Designing an antibody Fv against ComN

A phenylalanine on an acid-rich helix is the landmark of this site on competence protein ComN, from Bacillales. Every binding verdict here comes from scoring a predicted interface, so structures and outcomes alike are computed, not measured.

Target: MSENFNYVEMRDYIEPFLRSKHEEFQLLGIERLSIDDLWDFVLFTIEKKKADKPSRLYQLVNHVMSLSVNDYMNKLRVDMFKGTEIQLTDDLFSSFN

Starting design: VH: QVQLQESGPGLVKPSETLSLTCTVSGFSITKNSWHWVRQAPGKGLEWLGVIDEIGNTYYNTPFTSRLTISVDTSKNQFSLKLSSVTAADTAVYYCARSNGGGLDHWGQGTLVTVSS VL: EIVLTQSPDFQSVTPKEKVTITCRASQSVYIILHWYQQKPDQSPKLLIKHASSLQSGIPSRFSGSGSGTDFTLTINSLEAEDAATYYCQQSYSSPRTFGQGTKLEIK

The predicted pose of the binder on its target:
Amino acid sequence: MSENFNYVEMRDYIEPFLRSKHEEFQLLGIERLSIDDLWDFVLFTIEKKKADKPSRLYQLVNHVMSLSVNDYMNKLRVDMFKGTEIQLTDDLFSSFN
Amino acid sequence: QVQLQESGPGLVKPSETLSLTCTVSGFSITKNSWHWVRQAPGKGLEWLGVIDEIGNTYYNTPFTSRLTISVDTSKNQFSLKLSSVTAADTAVYYCARSNGGGLDHWGQGTLVTVSS
Amino acid sequence: EIVLTQSPDFQSVTPKEKVTITCRASQSVYIILHWYQQKPDQSPKLLIKHASSLQSGIPSRFSGSGSGTDFTLTINSLEAEDAATYYCQQSYSSPRTFGQGTKLEIK
Repeated sequence: MSENFNYVEMRDYIEPFLRSKHEEFQLLGIERLSIDDLWDFVLFTIEKKKADKPSRLYQLVNHVMSLSVNDYMNKLRVDMFKGTEIQLTDDLFSSFN
Repeated sequence: QVQLQESGPGLVKPSETLSLTCTVSGFSITKNSWHWVRQAPGKGLEWLGVIDEIGNTYYNTPFTSRLTISVDTSKNQFSLKLSSVTAADTAVYYCARSNGGGLDHWGQGTLVTVSS
Repeated sequence: EIVLTQSPDFQSVTPKEKVTITCRASQSVYIILHWYQQKPDQSPKLLIKHASSLQSGIPSRFSGSGSGTDFTLTINSLEAEDAATYYCQQSYSSPRTFGQGTKLEIK
């Protein structure tokens, strides 16, 4: 069923929509996110889905256009938490040596 | 076709500044992110930093005090300056482009030797 | 920062055999992991981006798989020209990091 559609390969086909979303994020205060970062963020949000990954180009476009600044802020929060856990674990091991 | 070419001095004295330029042809430097990567002789790849299409820079942690990446859009070039070099900075330096994650175009690399 | 550990460091292989190289991340990078080939005295060449997306011009004998922390690069029928060092790289979290490399040699 969609064996020929790989959304990971479709960045160039949807570039105008990525540019529009990128400008939206910048206008809403997300100034340190490049368009390459935005694409990786799009892939991250799709990968977190379990059953509803895009199998058609229009579904990918719909996904991109539905992303919000809040979705991105949630990723930043999760990434900060993971970084803290790793650092604490490393510090603990160092203190026992 | 997108082509990247590193240029700059191949020999730099310790404590001086290593300065390299990457000339981009076949593609506008304003549309993607542009990276510097180095490889010490016989060693693996080390990511140094990036300048993105809106002008923000991000540097690998050991280099935050010594590394500057900048862009000259009128010449379609971006540059690396690494201050206070030592022999440990001897490496092949590559410039590269990213387009959605991967580094899909690389320069040929230029060897920079730090020696008296 | 995210550490990528490749296995094996070195492998001597016979042509036409299937070769697998693994990359393990110290934390989840989802699918935001890329594979490069570097032949002696050459620049790295992107083979696969985002775990499994084969780049244009790369032979179909190359494939990638995995997500989260465990990733595999597979060469289904090794050719002599595939002797090279292979690197994984993550771009999920800054700074970008590379694995230490896996060197393949032909017997």

Binder residues carry HC (heavy chain) or LC (light chain); all others belong to the target. Numbering is sequential along each chain. Initially, LC Y30 and LC Y92 rest against that phenylalanine, F44, while the heavy chain hydrogen-bonds to R11, D36 and nearby backbone. Each step mutates the parent, the best design so far.

1. Is the interaction likely to be reinforced by LC L54R with LC Y92K? Prediction: no, likely undermined. LC Y92 lies against F44, K75 and D79, hydrogen-bonding to the last, whereas LC L54 only grazes E9. The variant has no reliable pose, but losing the aromatic ring is a plausible cost.

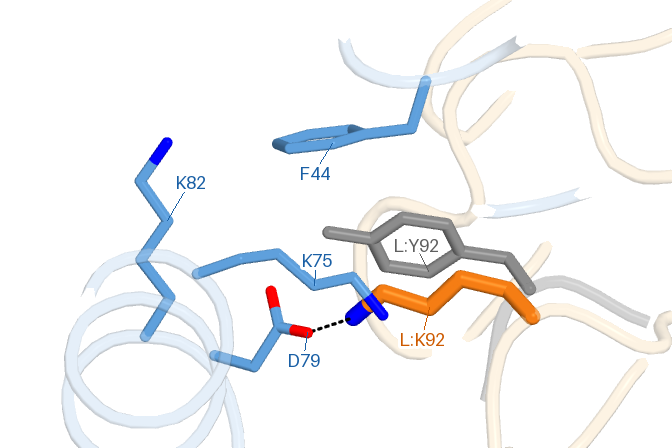
LC Y92K, with the old side chain gray, the new one orange, and target F44, K75, D79 and K82 blue. Each close-up shows one of several predicted models, with close polar atoms joined by dashes; the text follows the consensus of the predictions, so the two can differ.

2. Does HC K31E with LC Y92F bind more poorly than the parent, as my colleague thinks? Prediction: yes, binding is expected to weaken. HC K31 brushes R19, and phenylalanine lacks the hydroxyl that bonds to D79. The new contacts are uncertain, so neither mutation can be singled out.

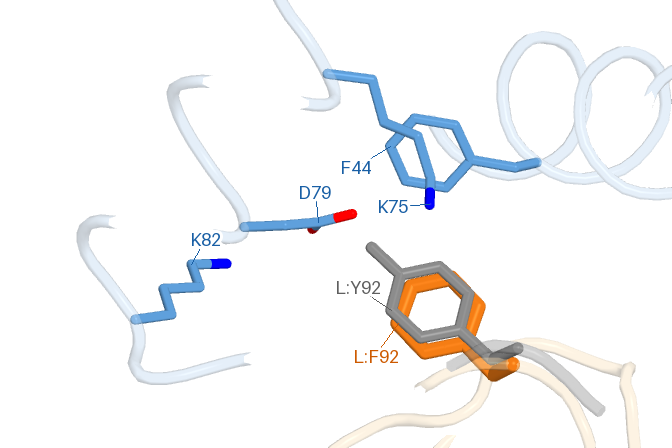
LC Y92F beside target F44, K75, D79 and K82.

3. Can I order HC K31E with LC I32L without worrying about losing binding? Prediction: no, binding likely drops. LC I32 sits against D40, and the variant cannot be placed confidently. Recurring in a second loss makes HC K31E suspect, although glutamate near R19 looks favorable; the contacts leave this unexplained.

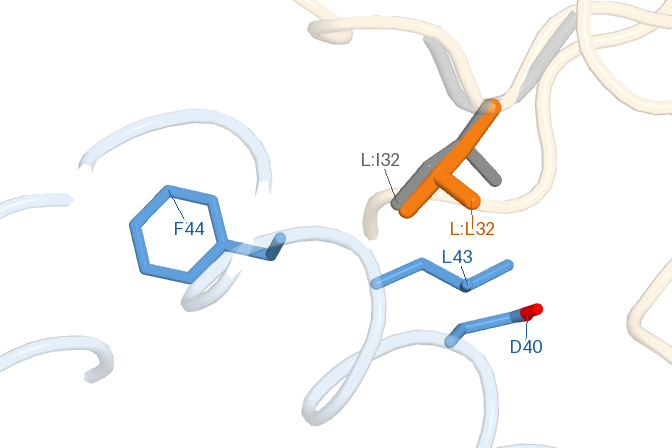
LC I32L beside target D40, L43 and F44.

4. If we make HC D52I and LC S28G, do we lose affinity? Prediction: no, modelled affinity is kept. Isoleucine retains the S34 contact and adds R32, while glycine gives up a faint touch on K82. LC S53 also settles against E9. Neither original side chain seems essential, and the parent stays.

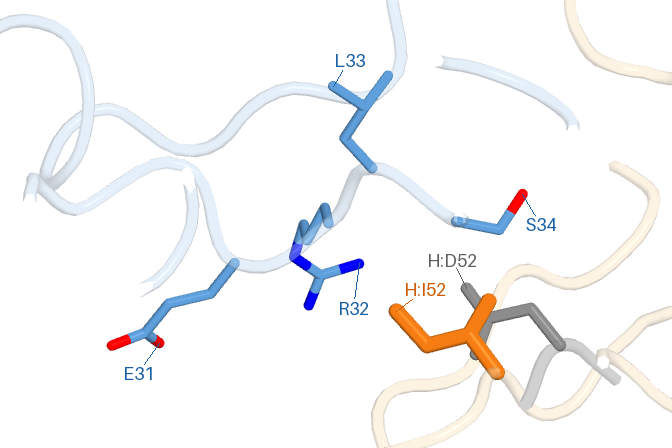
HC D52I beside target E31, R32, L33 and S34.

5. Is HC K31Q with HC S98H likely to strengthen binding? Prediction: no, probably neutral. Histidine preserves the D36 hydrogen bond and adds packing, and the glutamine's backbone bonds to R19. Gains elsewhere, including a salt bridge from LC R96 to D37, may be offset by losses such as the bond from HC N99 to R11. The parent stays.

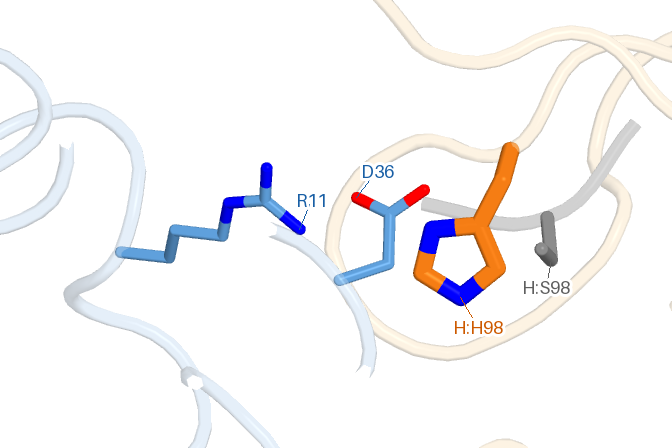
HC S98H beside target R11 and D36.

6. Are LC S91T and LC S93N likely to reinforce the interaction? Prediction: yes, likely reinforced. Threonine keeps the D40 hydrogen bond, and asparagine bonds to K75 where serine had no lasting partner. HC Y58 also gains packing against R32, and LC R96 pairs with D37. These additions may explain the gain, and both mutations are carried forward.

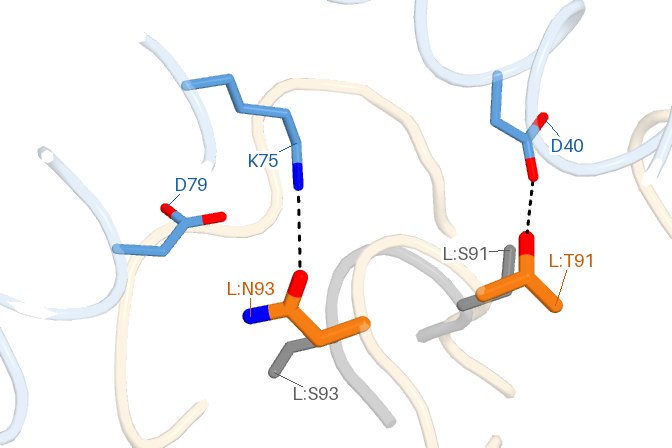
LC S91T and LC S93N beside target D40, K75 and D79.

7. My colleague thinks HC N56H with LC I32R binds more poorly than the parent; is that true? Prediction: yes, computed binding is far weaker. HC N56 bonds to the E31 backbone, and LC I32 now touches both D40 and F44. No dependable pose emerges; arginine may be too long for that space despite the nearby acids.

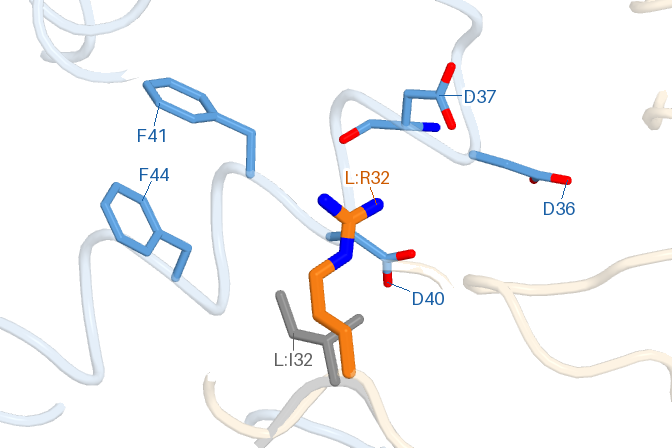
LC I32R, overlaid on the parent's pose, with target D36, D37, D40 and F44.

8. Can I order HC N56K with LC R96I and expect to keep binding? Prediction: no, binding likely drops sharply. Isoleucine cannot form the D37 salt bridge, and lysine may not reproduce asparagine's bond to the E31 backbone. Either could matter, as the variant's placement is unresolved.

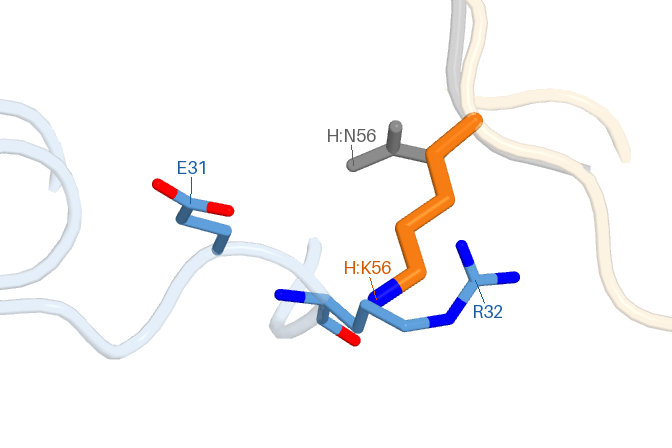
HC N56K, overlaid on the parent's pose, with target E31 and R32.

9. If we make LC I31R and LC S53T, do we lose affinity? Prediction: yes, modelled affinity falls steeply. LC I31 leans on E47, while LC S53 only skims N6, V8 and E9. Arginine could in principle pair with E47, yet no trustworthy complex forms, suggesting that compact packing suits this spot better.

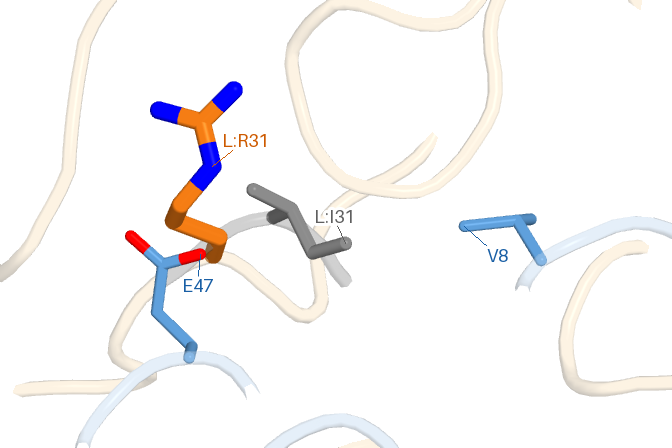
LC I31R beside target V8 and E47.

10. Is HC Y58Q with LC S53E likely to strengthen binding? Prediction: no, it probably weakens it greatly. HC Y58 lies along R32 and bonds to its backbone, and the new glutamate would sit near E9. Lost packing or charge repulsion could be responsible, though there is no firm pose to check.

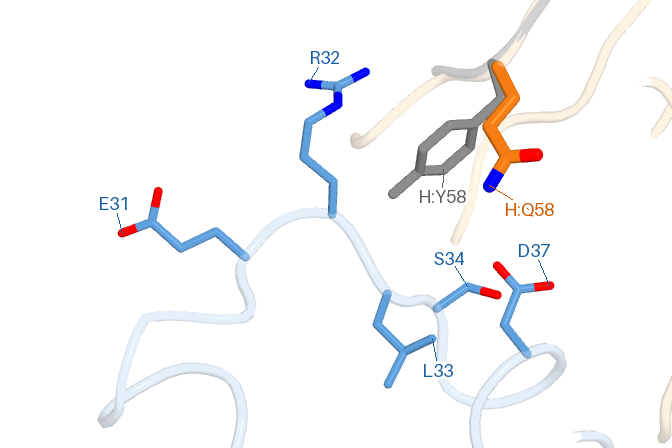
HC Y58Q, overlaid on the parent's pose, with target R32, S34 and D37.

11. Is the interaction likely to be reinforced by LC Y30L with LC H50L? Prediction: no, likely undermined severely. LC Y30 covers F44 and K48, while LC H50 meets V8 and L43 and hydrogen-bonds to D40. The new arrangement is uncertain, but leucine offers neither a flat ring nor a polar group, which may explain the loss.

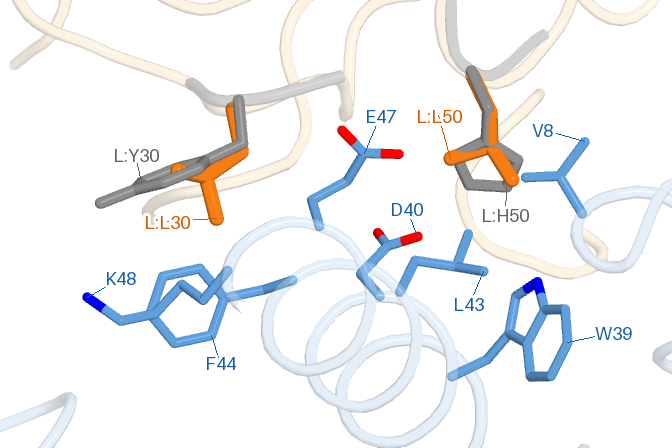
LC Y30L and LC H50L, overlaid on the parent's pose, with target V8, D40, L43, F44 and K48.

12. Is it true, as my colleague thinks, that HC Y58K with HC N99Y binds more poorly than the parent? Prediction: no, it is expected to bind more strongly. Lysine trades the R32 contacts for a salt bridge with D37. Tyrosine presses against R11 and D12 and bonds to D12, where asparagine hardly reached. LC S53 also gains a bond to E9. Either mutation may drive the gain, and both join the parent.

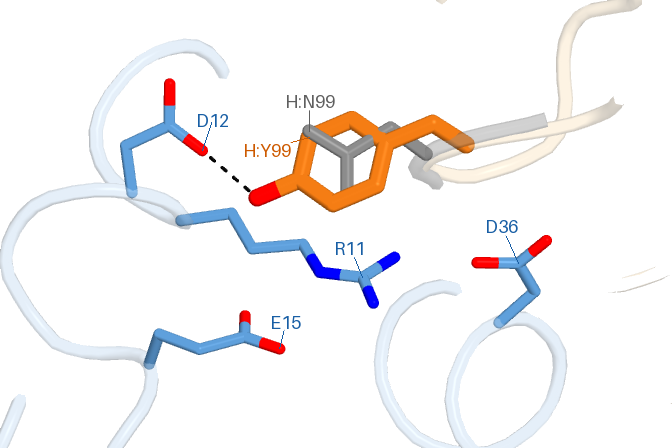
HC N99Y beside target R11, D12, E15 and D36.

13. Can I order HC T57A with LC I31S without risking binding? Prediction: no, binding likely drops a great deal. HC T57 bonds to R32 through its backbone, which alanine could also do. That points tentatively to lost packing between LC I31 and E47, consistent with step 9, although the variant's contacts are unknown.

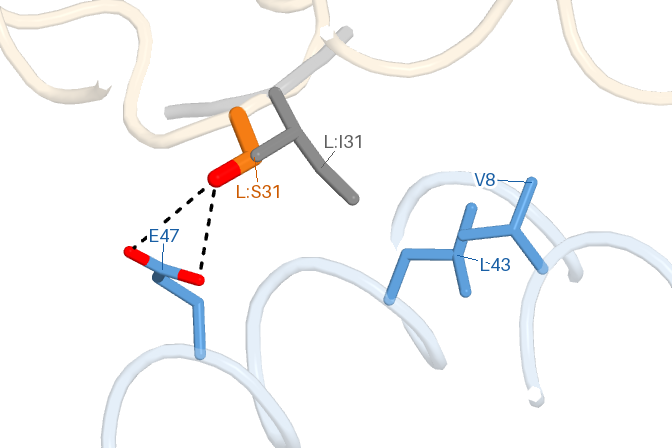
LC I31S beside target V8, L43 and E47.

14. If we make HC S33D and HC Y99F, do we lose affinity? Prediction: yes, computed affinity falls substantially. Phenylalanine still meets R11 and D12 but loses the hydrogen bond. Aspartate, replacing a scarcely engaged serine, bonds to S34 but brings negative charge against D36. HC D52 loses its S34 contact and HC E53 its hold on I35, so repulsion may be unsettling the neighboring loop.

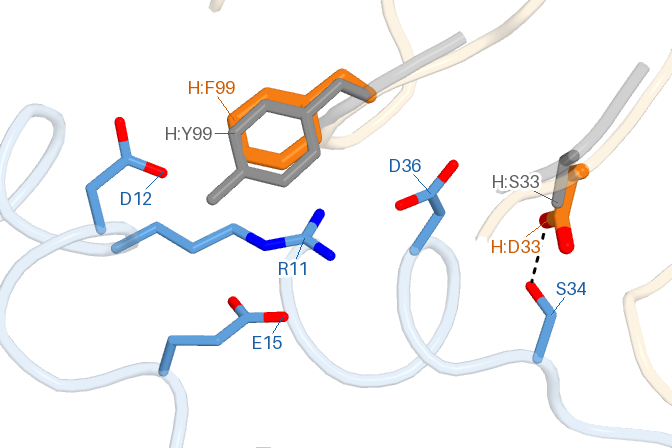
HC Y99F and HC S33D beside target R11, D12, S34 and D36.

15. Is HC I54S with LC Y92F likely to strengthen binding? Prediction: yes, likely. Serine largely withdraws from H22 and Q26, and phenylalanine stays against F44 and K75 without the D79 bond. These reduced contacts do not explain the gain. LC Y92F also appeared in step 2, so its partner mutation or the changed parent presumably matters. Both mutations are kept.

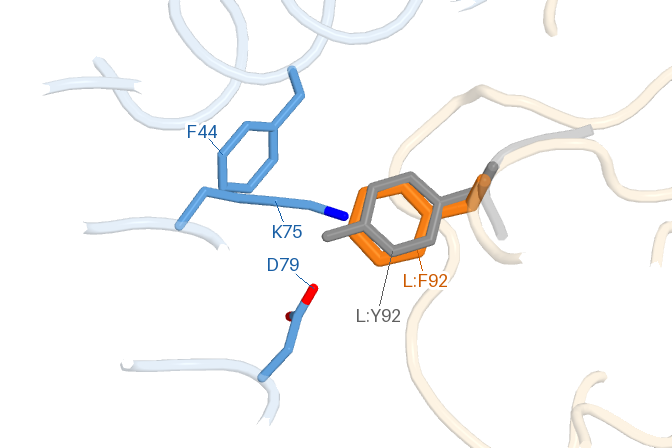
LC Y92F beside target F44, K75 and D79.

The best design carries HC I54S, HC Y58K, HC N99Y, LC S91T, LC Y92F and LC S93N. Its interface is confidently modelled, and it is predicted to bind far better than the start.

Final design: VH: QVQLQESGPGLVKPSETLSLTCTVSGFSITKNSWHWVRQAPGKGLEWLGVIDESGNTKYNTPFTSRLTISVDTSKNQFSLKLSSVTAADTAVYYCARSYGGGLDHWGQGTLVTVSS VL: EIVLTQSPDFQSVTPKEKVTITCRASQSVYIILHWYQQKPDQSPKLLIKHASSLQSGIPSRFSGSGSGTDFTLTINSLEAEDAATYYCQQTFNSPRTFGQGTKLEIK

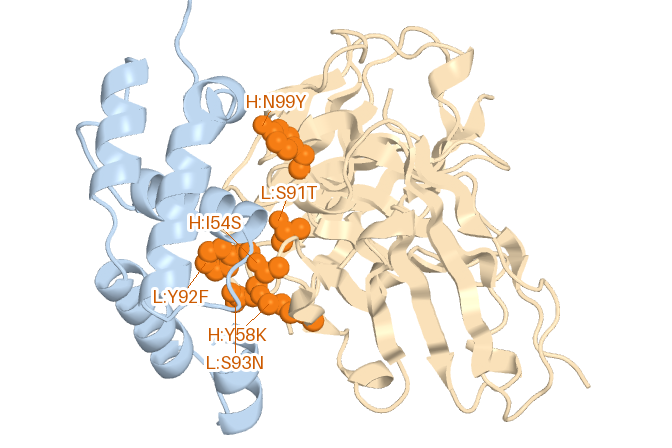
The final complex, with the target pale blue, the binder pale orange, and side chains that differ from the start as orange spheres.

The predictions favor hydrogen-bond donors and positive charges facing the target's aspartates: HC K58 and LC R96 at D37, LC H50 and LC T91 at D40, HC S98 at D36, and HC Y99 at D12. Around F44 and E47, they favor aromatic rings at LC 30 and LC 92, the latter needing no hydroxyl, and isoleucines at LC 31 and LC 32. Asparagine suits LC 93, facing K75, and HC 56, facing the E31 backbone.

Because the mutations came in pairs, individual preferences remain inferences. The predictions disfavor arginine at LC 31 or LC 32, lysine at LC 92, shrinking LC I31, replacing HC N56, and adding acids at HC 31, HC 33 or LC 53.